The residue that stood out on this site was an arginine on a target helix, where a binder could offer it both an acid and a greasy or aromatic surface. The helix lay beside a strand with an exposed edge, and acidic residues clustered nearby. The target was a methylated-DNA–protein-cysteine methyltransferase from Myxococcia, a member of a family that repairs alkylated DNA by taking the alkyl group onto its own cysteine. All structures here, and all changes in binding, were computed by a structure prediction model; none was measured.

Target sequence: MSSMEALFTTRVETPIGSLRIVSSEKGLVYIELPHANGRGFAGWKKTHAPEAKVIERRTAQEETVDQLLEYTSGERREFEIDLDLRATPFQLSVYRRVVKIGYGETMSYSDVADAIKKPKAVRAVGAANGANPIPLVIPCHRVIARGGALQGYAGGLDLKARLLAMESVLPEPATEQARLF
Starting binder, a 63-residue minibinder: MILEAIFVNSETGETYEYRLKLPKKLDLASVLEITFEKYEYIVKQNEDDGWELDRLAARRENR

The two are predicted to dock like this:
């Protein structure tokens, strides 16, 4: 085994809960949402940086922390963050389209599939959207089912609904209304 | 801003490294679009779609 890569991690307490952010020397590689479902950062690391050392270090990530706090507080709509994205070509084709969905806007999974010229790949688009290593910055919460229903999100459907409401896409949630869309 | 992408062929292990200086404040959508266009170029030039993006780094020059 060769690489001596270091990954820097810190936890950020935000209005939407505790986030873990992970950066390489080149930029942000991963955001773990509160109440993450599935493999999370450990799964990402196994695939993309199996030999990397993980170091708790906030100071390398202060700009990312500041922007995430501003976004989750409703004070920022766009990010300007150094990035280190590791993804398959199909994931890249999905993410390059997803990042064009503006604050307060949405697309359906089938709309995204159409936009990447693979209209039959709707399930694969959903899988790629759910596997997004850098949520919020790559705004996978803005992709919803046709008709407005919420589907799979790494931080859970309650968080997805809260993010959409914060962006004025949905009414502010009450427990019962959040379950209706 | 420096855009740096490493593509790897999943079957041969061959790598292709791409580096480009970009205008300041290029947004993420543009970065990802450029990277995808480069991927398509590599596939076309090698007549081989076994290439994957190992990493894309988009960062300021001082880094």
């Amino acid at each position: 085994m060769s690489s001596m890569e270091a990954l820097f991690t810190t936890r950020v307490e935000t209005p939407i809960g505790s986030l873990r952010i992970v950066s390489s020397e080149k930029g942000l590689v991963y955001i773990e949402l509160p109440h993450a479902n599935g493999r999370g950062f450990a799964g990402w690391k196994k695939t993309h940086a199996p030999e990397a050392k993980v170091i708790e270090r906030r100071t390398a990530q202060e700009e990312t922390v500041d922007q995430l706090l501003e976004y989750t507080s409703g004070e920022r709509r766009e990010f300007e963050i150094d990035l280190d994205l590791r993804a398959t070509p199909f994931q890249l084709s999905v993410y390059r389209r997803v990042v064009k969905i503006g604050y307060g806007e949405t697309m359906s999974y089938s709309d995204v599939a159409d936009a990447i010229k693979k209209p039959k790949a709707v399930r694969a688009v959903g899988a790629a959207n759910g596997a997004n290593p850098i949520p919020l910055v790559i705004p996978c919460h803005r992709v919803i089912a046709r008709g407005g229903a919420l589907q799979g999100y790494a931080g859970g459907l309650d968080l997805k609904a809260r993010l959409l409401a914060m962006e004025s896409v949905l009414p502010e949630p009450a427990t019962e209304q959040a379950r209706l869309f | 801003m420096i855009l740096e992408a490493i593509f790897v062929n999943s079957e041969t292990g061959e790598t292709y490294e791409y580096r480009l200086k970009l205008p300041k404040k290029l947004d993420l959508a543009s970065v990802l679009e450029i990277t995808f266009e480069k991927y398509e170029y590599i596939v076309k030039q090698n007549e081989d779609d076994g290439w994957e993006l190992d990493r894309l780094a988009a960062r300021r020059e001082n880094r």

The arginine was Arg96. In the starting design, the binder's helix 1 met it with Leu32, Glu33 and Phe36, and Glu33 also formed a salt bridge with target Lys100. The binder's strand 3 ran along the target's strand, with backbone hydrogen bonds from Leu56 to target Leu85 and from Ala58 to target Leu83. That design was the first current lead.

Trial 1 made one replacement in strand 3, Ala57Met. It seemed, by prediction, not to matter for binding, and the current lead stayed. Ala57 had rested against target Lys26; Met57 covered Lys26 and also reached Asp84. Meanwhile the salt bridge between binder Glu4 and Lys26 disappeared, and that loss may have offset the added contact.

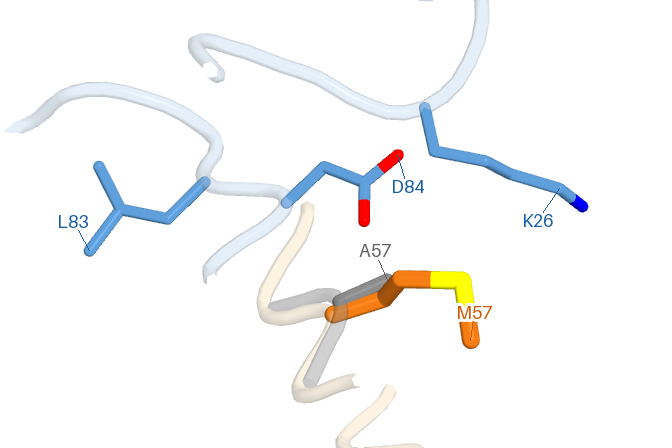
Close-up of Ala57Met with target residues Lys26, Leu83 and Asp84; the old side chain is gray, the new one orange and the target's residues blue. The close-ups each come from a single predicted structure, whose polar contacts are dashed; the text counts only contacts that most of the models share.

Trial 2 combined Leu28Trp on helix 1 with Leu56Tyr and Ala58Ile on strand 3. Together they were predicted to weaken binding by a large margin, so the lead was kept. Leu28 had packed on target Leu83 and Val99, while Leu56 and Ala58 held the two backbone hydrogen bonds. The variant could not be placed reliably, so its new contacts were unknown. Three larger side chains may have been too much bulk for a close-fitting surface, but the trial could not say which one mattered.

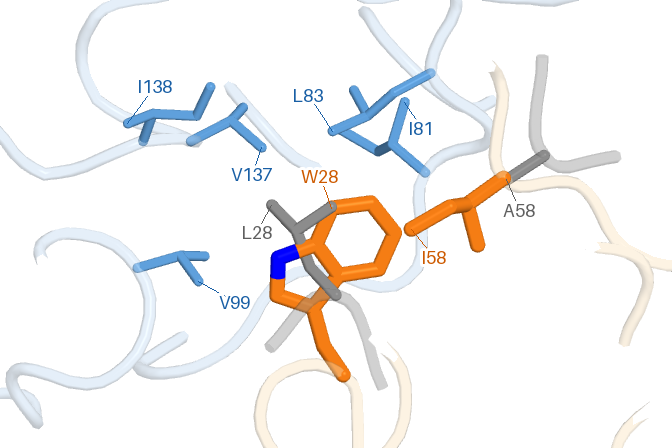
Close-up of Leu28Trp and Ala58Ile with target residues Ile81, Leu83, Val99, Val137 and Ile138.

Trial 3 combined Glu33Tyr on helix 1 with Ala58Lys and Arg59Tyr on strand 3. Adding the three to the binder was predicted to make binding much weaker, and the lead did not change. Glu33 had bridged target Arg96 and Lys100, and Arg59 had lain over Lys26 and Asp82, with its charge uncomfortably close to the lysine. No trustworthy placement came back. Losing an acid that faced two basic residues is a likely contributor, though the trial did not isolate it.

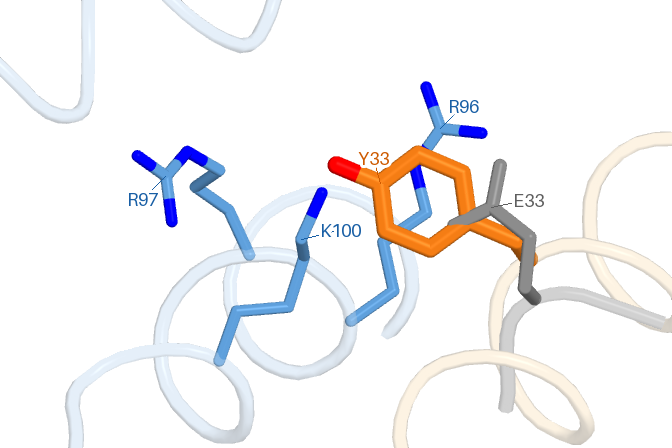
Close-up of Glu33Tyr with target residues Arg96, Arg97 and Lys100.

Trial 4 combined Leu28Ala and Phe36Ala on helix 1 with Arg55Thr on strand 3. The set seemed, by prediction, to hurt binding badly, and the lead stood. Phe36 had packed on target Leu92, Ser93 and Arg96; Arg55 had formed salt bridges with Glu5 and Asp84, despite sitting near the like-charged Arg86. The model was unsure where the variant sat. All three replacements removed side-chain bulk, and one also removed a charge, so a general loss of contact is a reasonable inference.

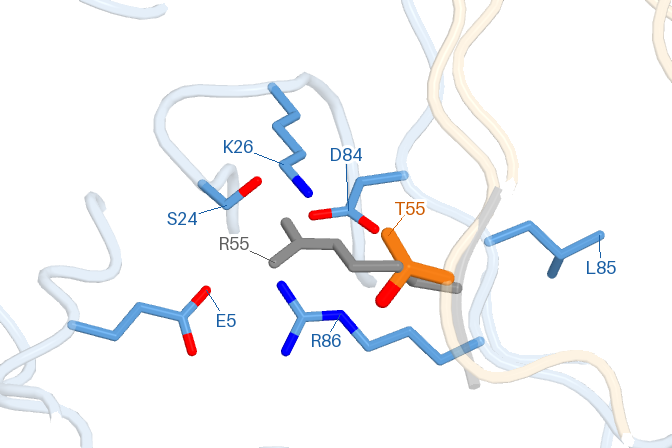
Close-up of Arg55Thr with target residues Glu5, Ser24, Lys26, Asp84, Leu85 and Arg86.

Trial 5 tested Leu28Ile alone. It was predicted to have no real effect on binding, and the lead was unchanged. Ile28 packed on the same target residues as the leucine, Leu83 and Val99. The two side chains are equally greasy and similar in size, which probably explains the tie.

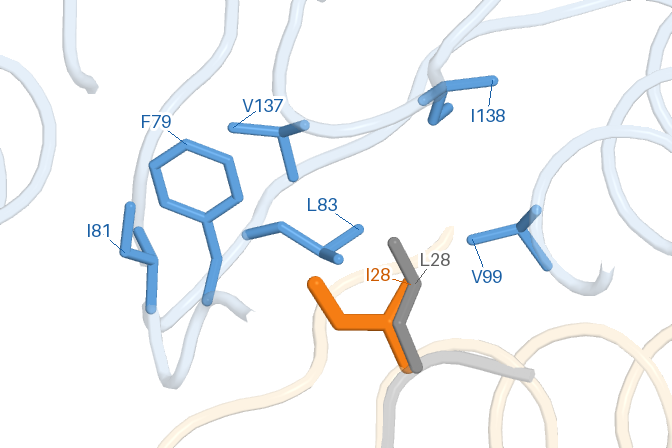
Close-up of Leu28Ile with target residues Phe79, Ile81, Leu83, Val99, Val137 and Ile138.

Trial 6 tested Leu53Lys alone, in strand 3. Adding it to the binder was predicted to make binding much weaker, and it was not kept. Leu53 had packed on target Leu92. The variant's own pose was too uncertain to read, but a charged lysine is a poor match for a greasy leucine, and here no other replacement shared the blame.

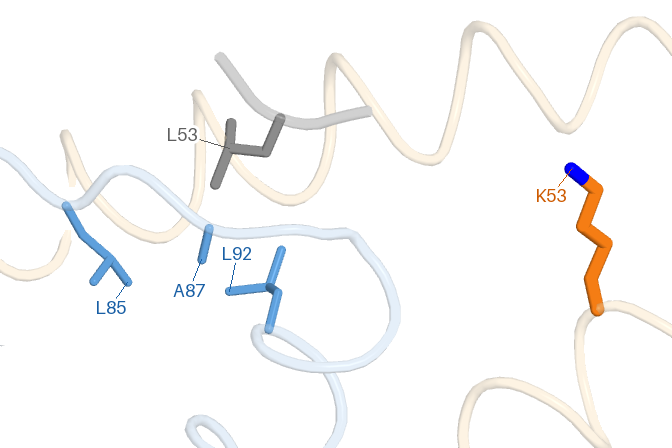
Close-up of Leu53Lys, laid onto the earlier design's pose, with target residues Leu85, Ala87 and Leu92.

Trial 7 combined Lys25Arg and Arg63Lys, both in loops, with Ala57Met. The set seemed, by prediction, to help binding, and all three were carried forward in a new current lead. Lys25 had made only slight contact with target Glu80; Arg25 packed on Glu80 and formed a salt bridge with Asp82. Met57 again touched Lys26 and Asp84, and Glu4 again lost Lys26. Lys63 held no lasting contact. Ala57Met had made no difference alone, so the new salt bridge at Arg25 is the likelier source of the gain, though it was never tested by itself.

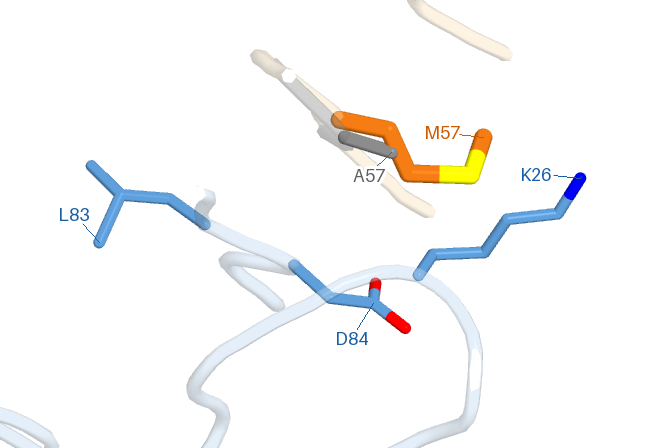
Close-up of Ala57Met with target residues Lys26, Leu83 and Asp84.

Trial 8 tested Arg60Tyr, in the loop after strand 3. It was predicted to have no effect on binding, and the lead remained. Arg60 had formed salt bridges with target Glu63 and Asp82; Tyr60 gave those up and packed on Glu80 and Ile81. The backbone hydrogen bond to Asp82 survived, and Arg25 moved its salt bridge from Asp82 to Glu80. The new packing may have made up for the lost charge pairs.

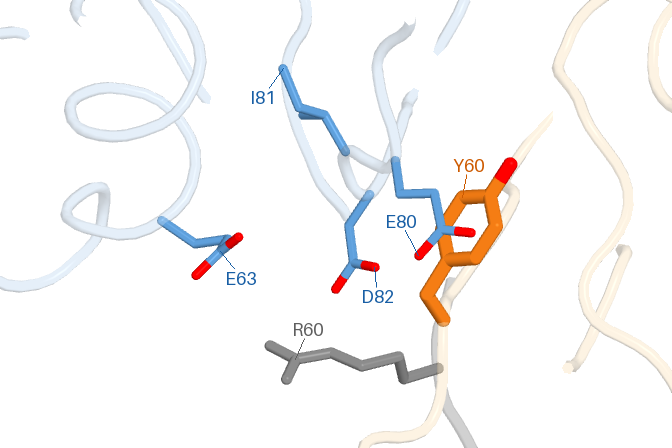
Close-up of Arg60Tyr with target residues Glu63, Glu80, Ile81 and Asp82.

Trial 9 combined Leu28Phe and Glu33Lys on helix 1 with Ala58Gly on strand 3. Adding them was predicted to make binding much weaker, and none was kept. In the lead, Leu28 also touched target Val137, and Glu33 still bridged Arg96 and Lys100. The model settled on no firm pose. Glu33Lys put a positive charge where the target already had two, a plausible cause of trouble, but the other two replacements could have contributed.

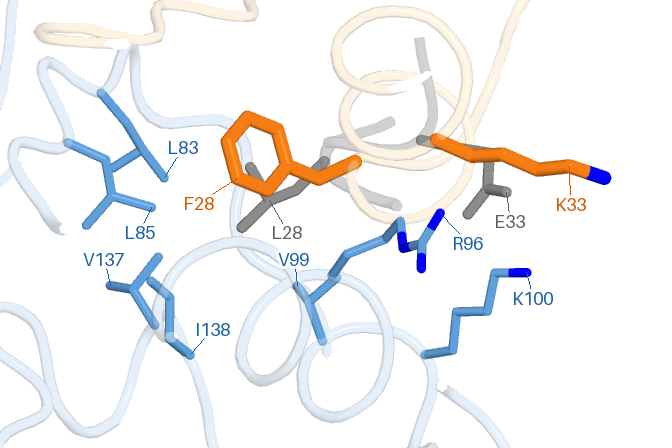
Close-up of Leu28Phe and Glu33Lys with target residues Leu83, Leu85, Arg96, Val99, Lys100, Val137 and Ile138.

Trial 10 tested Ala29Pro on helix 1. It seemed, by prediction, to hurt binding, and the lead was kept. Ala29 had only grazed target Val99 and Lys100, while Pro29 packed on Val99. Contact therefore did not explain the loss; proline's poor fit within a helix may.

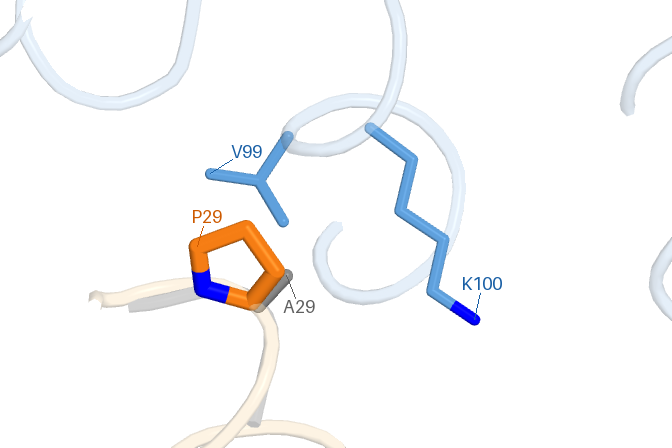
Close-up of Ala29Pro with target residues Val99 and Lys100.

Trial 11 tested Asp54Val in strand 3. It was predicted to improve binding by a large margin, and Val54 joined the current lead. Asp54 had scarcely met target Arg86; Val54 gained a backbone hydrogen bond with Ala87. Glu4 recovered its salt bridge with Lys26, although Leu32 lost its packing on Leu92 and Tyr95. Valine generally suits a strand better than aspartate does, which fits the extra strand pairing.

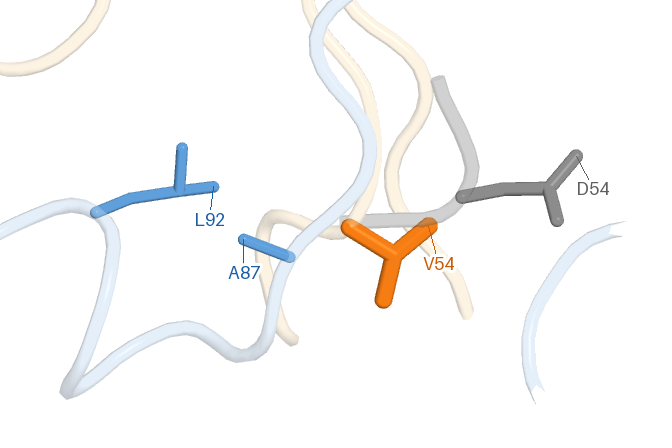
Close-up of Asp54Val with target residues Ala87 and Leu92.

Trial 12 tested Arg59Tyr alone. Adding it was predicted to make binding no different, and the lead stayed as it was. Tyr59 still packed on target Lys26 and Asp82, and it exchanged an awkward like charge near Lys26 for a hydrogen bond to it. That local improvement was apparently too small to register.

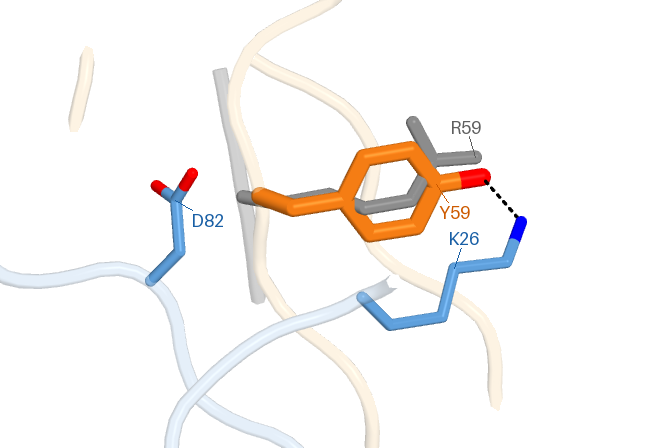
Close-up of Arg59Tyr with target residues Lys26 and Asp82.

Trial 13 combined Glu4Ile on strand 1, Glu33Val on helix 1 and Arg55Pro on strand 3. The trio seemed, by prediction, to hurt binding severely, and it was dropped. Glu4 had paired with target Lys26, Glu33 with Arg96 and Lys100, and Arg55 with Asp84. The resulting pose was not dependable. Every replacement removed a charge that had an opposite partner, which probably mattered, though proline in a strand may have done harm as well.

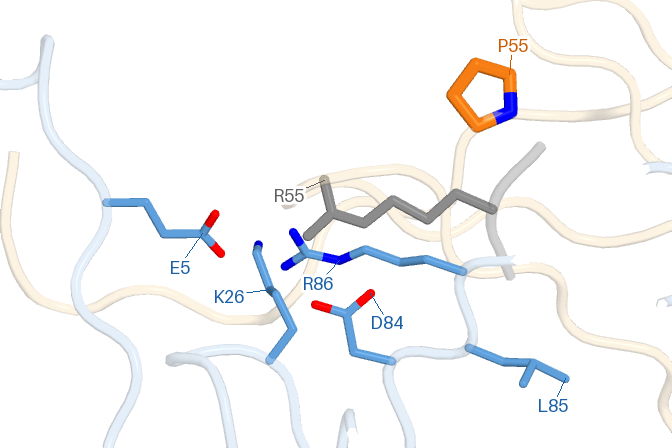
Close-up of Arg55Pro, laid onto the earlier design's pose, with target residues Glu5, Lys26, Asp84, Leu85 and Arg86.

Trial 14 tested Phe36Leu alone. It was predicted to weaken binding, and Phe36 was retained. Leu36 touched the same target residues, Leu92, Ser93 and Arg96, but Glu33 lost its salt bridge with Lys100 and Glu4 lost Lys26. Leucine is smaller and lacks the aromatic ring, so it may have filled this spot less well.

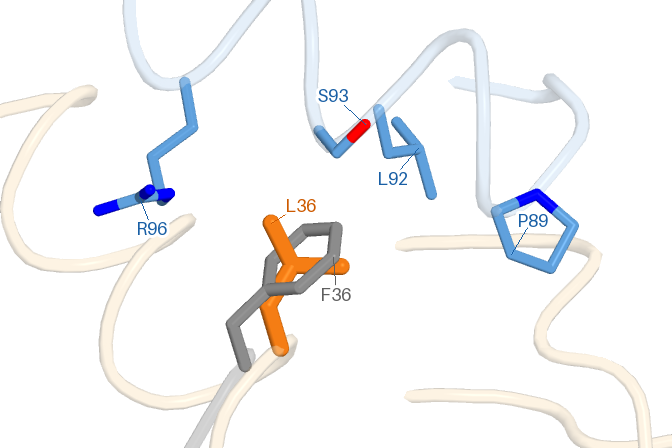
Close-up of Phe36Leu with target residues Pro89, Leu92, Ser93 and Arg96.

Trial 15 combined Arg25Trp in a loop with Ala29Ser and Phe36Gly on helix 1. Adding them was predicted to make binding much weaker, and the lead survived. Trp25 kept none of Arg25's contacts with target Glu80, Ile81 and Asp82, and Gly36 merely grazed Arg96. Ser29 did pack on Val99, but Leu28 lost that residue. Losing a charged anchor and an aromatic one together is a sufficient explanation, without showing which cost more.

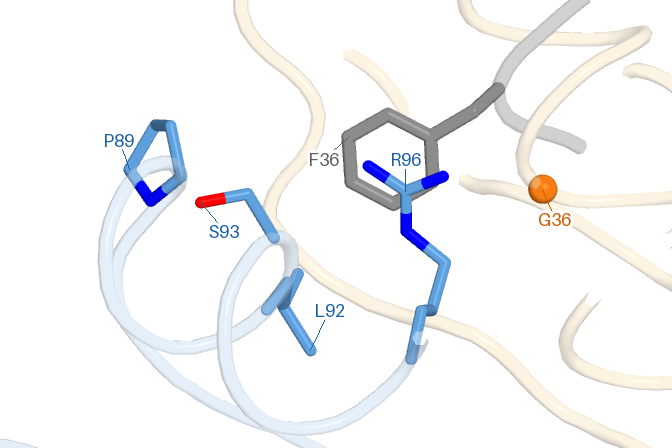
Close-up of Phe36Gly with target residues Pro89, Leu92, Ser93 and Arg96.

Trial 16 combined Leu53Phe and Arg59Tyr in strand 3 with Arg60Lys in the following loop. The set seemed, by prediction, to help binding, and all three entered the current lead. Phe53 kept target Leu92 and added Ala87 and Pro89. Tyr59 repeated its hydrogen bond to Lys26. Lys60 kept the salt bridge with Glu63 and the backbone hydrogen bond to Asp82, but lost the salt bridge with Asp82. Since Arg59Tyr had been neutral alone, the broader greasy contact of Phe53 is the likelier source of the gain, though Arg60Lys was not separated from it.

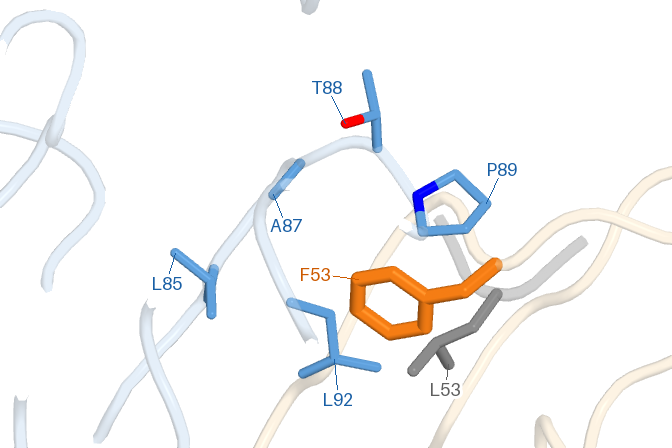
Close-up of Leu53Phe with target residues Leu85, Ala87, Thr88, Pro89 and Leu92.

That lead was the best design overall, predicted to bind far better than the start. It carried Lys25Arg, Leu53Phe, Asp54Val, Ala57Met, Arg59Tyr, Arg60Lys and Arg63Lys.

Final binder: MILEAIFVNSETGETYEYRLKLPKRLDLASVLEITFEKYEYIVKQNEDDGWEFVRLMAYKENK

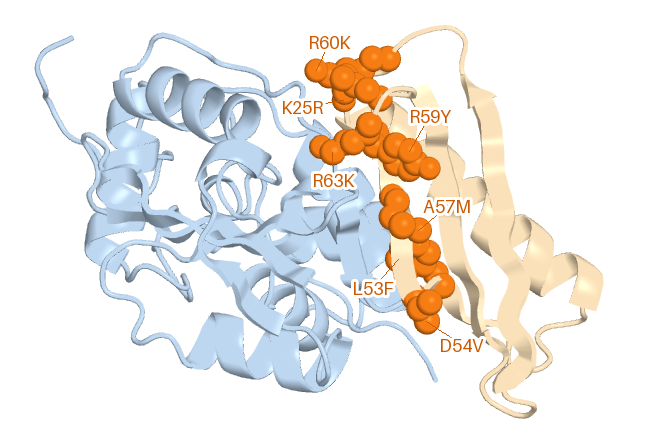
The whole final complex, with the target pale blue, the binder pale orange and the side chains that differ from the start shown as orange spheres.

Taken together, the predictions favored a binder that met this target with a helix and a paired strand. On the helix, position 28 wanted a mid-sized greasy side chain: leucine and isoleucine tied, while alanine, phenylalanine and tryptophan appeared only in losing sets. Position 36 wanted phenylalanine, since leucine alone was worse. Position 33 was best left as glutamate, facing target Arg96 and Lys100, although its replacements always came in company. Proline at 29 was to be avoided.

On the strand, position 53 needed a greasy side chain against target Leu92; lysine failed alone, and phenylalanine came with a gain. Valine at 54 was the clearest single improvement. Arg55, between target Glu5 and Asp84, and the small Ala58 were worth keeping, with the caution that neither was tested alone. Positions 57 and 59 were tolerant, accepting methionine and tyrosine without clear benefit. Around target Glu80 and Asp82, arginine at 25 looked useful, while position 60 accepted arginine or tyrosine equally and lysine within an improving set.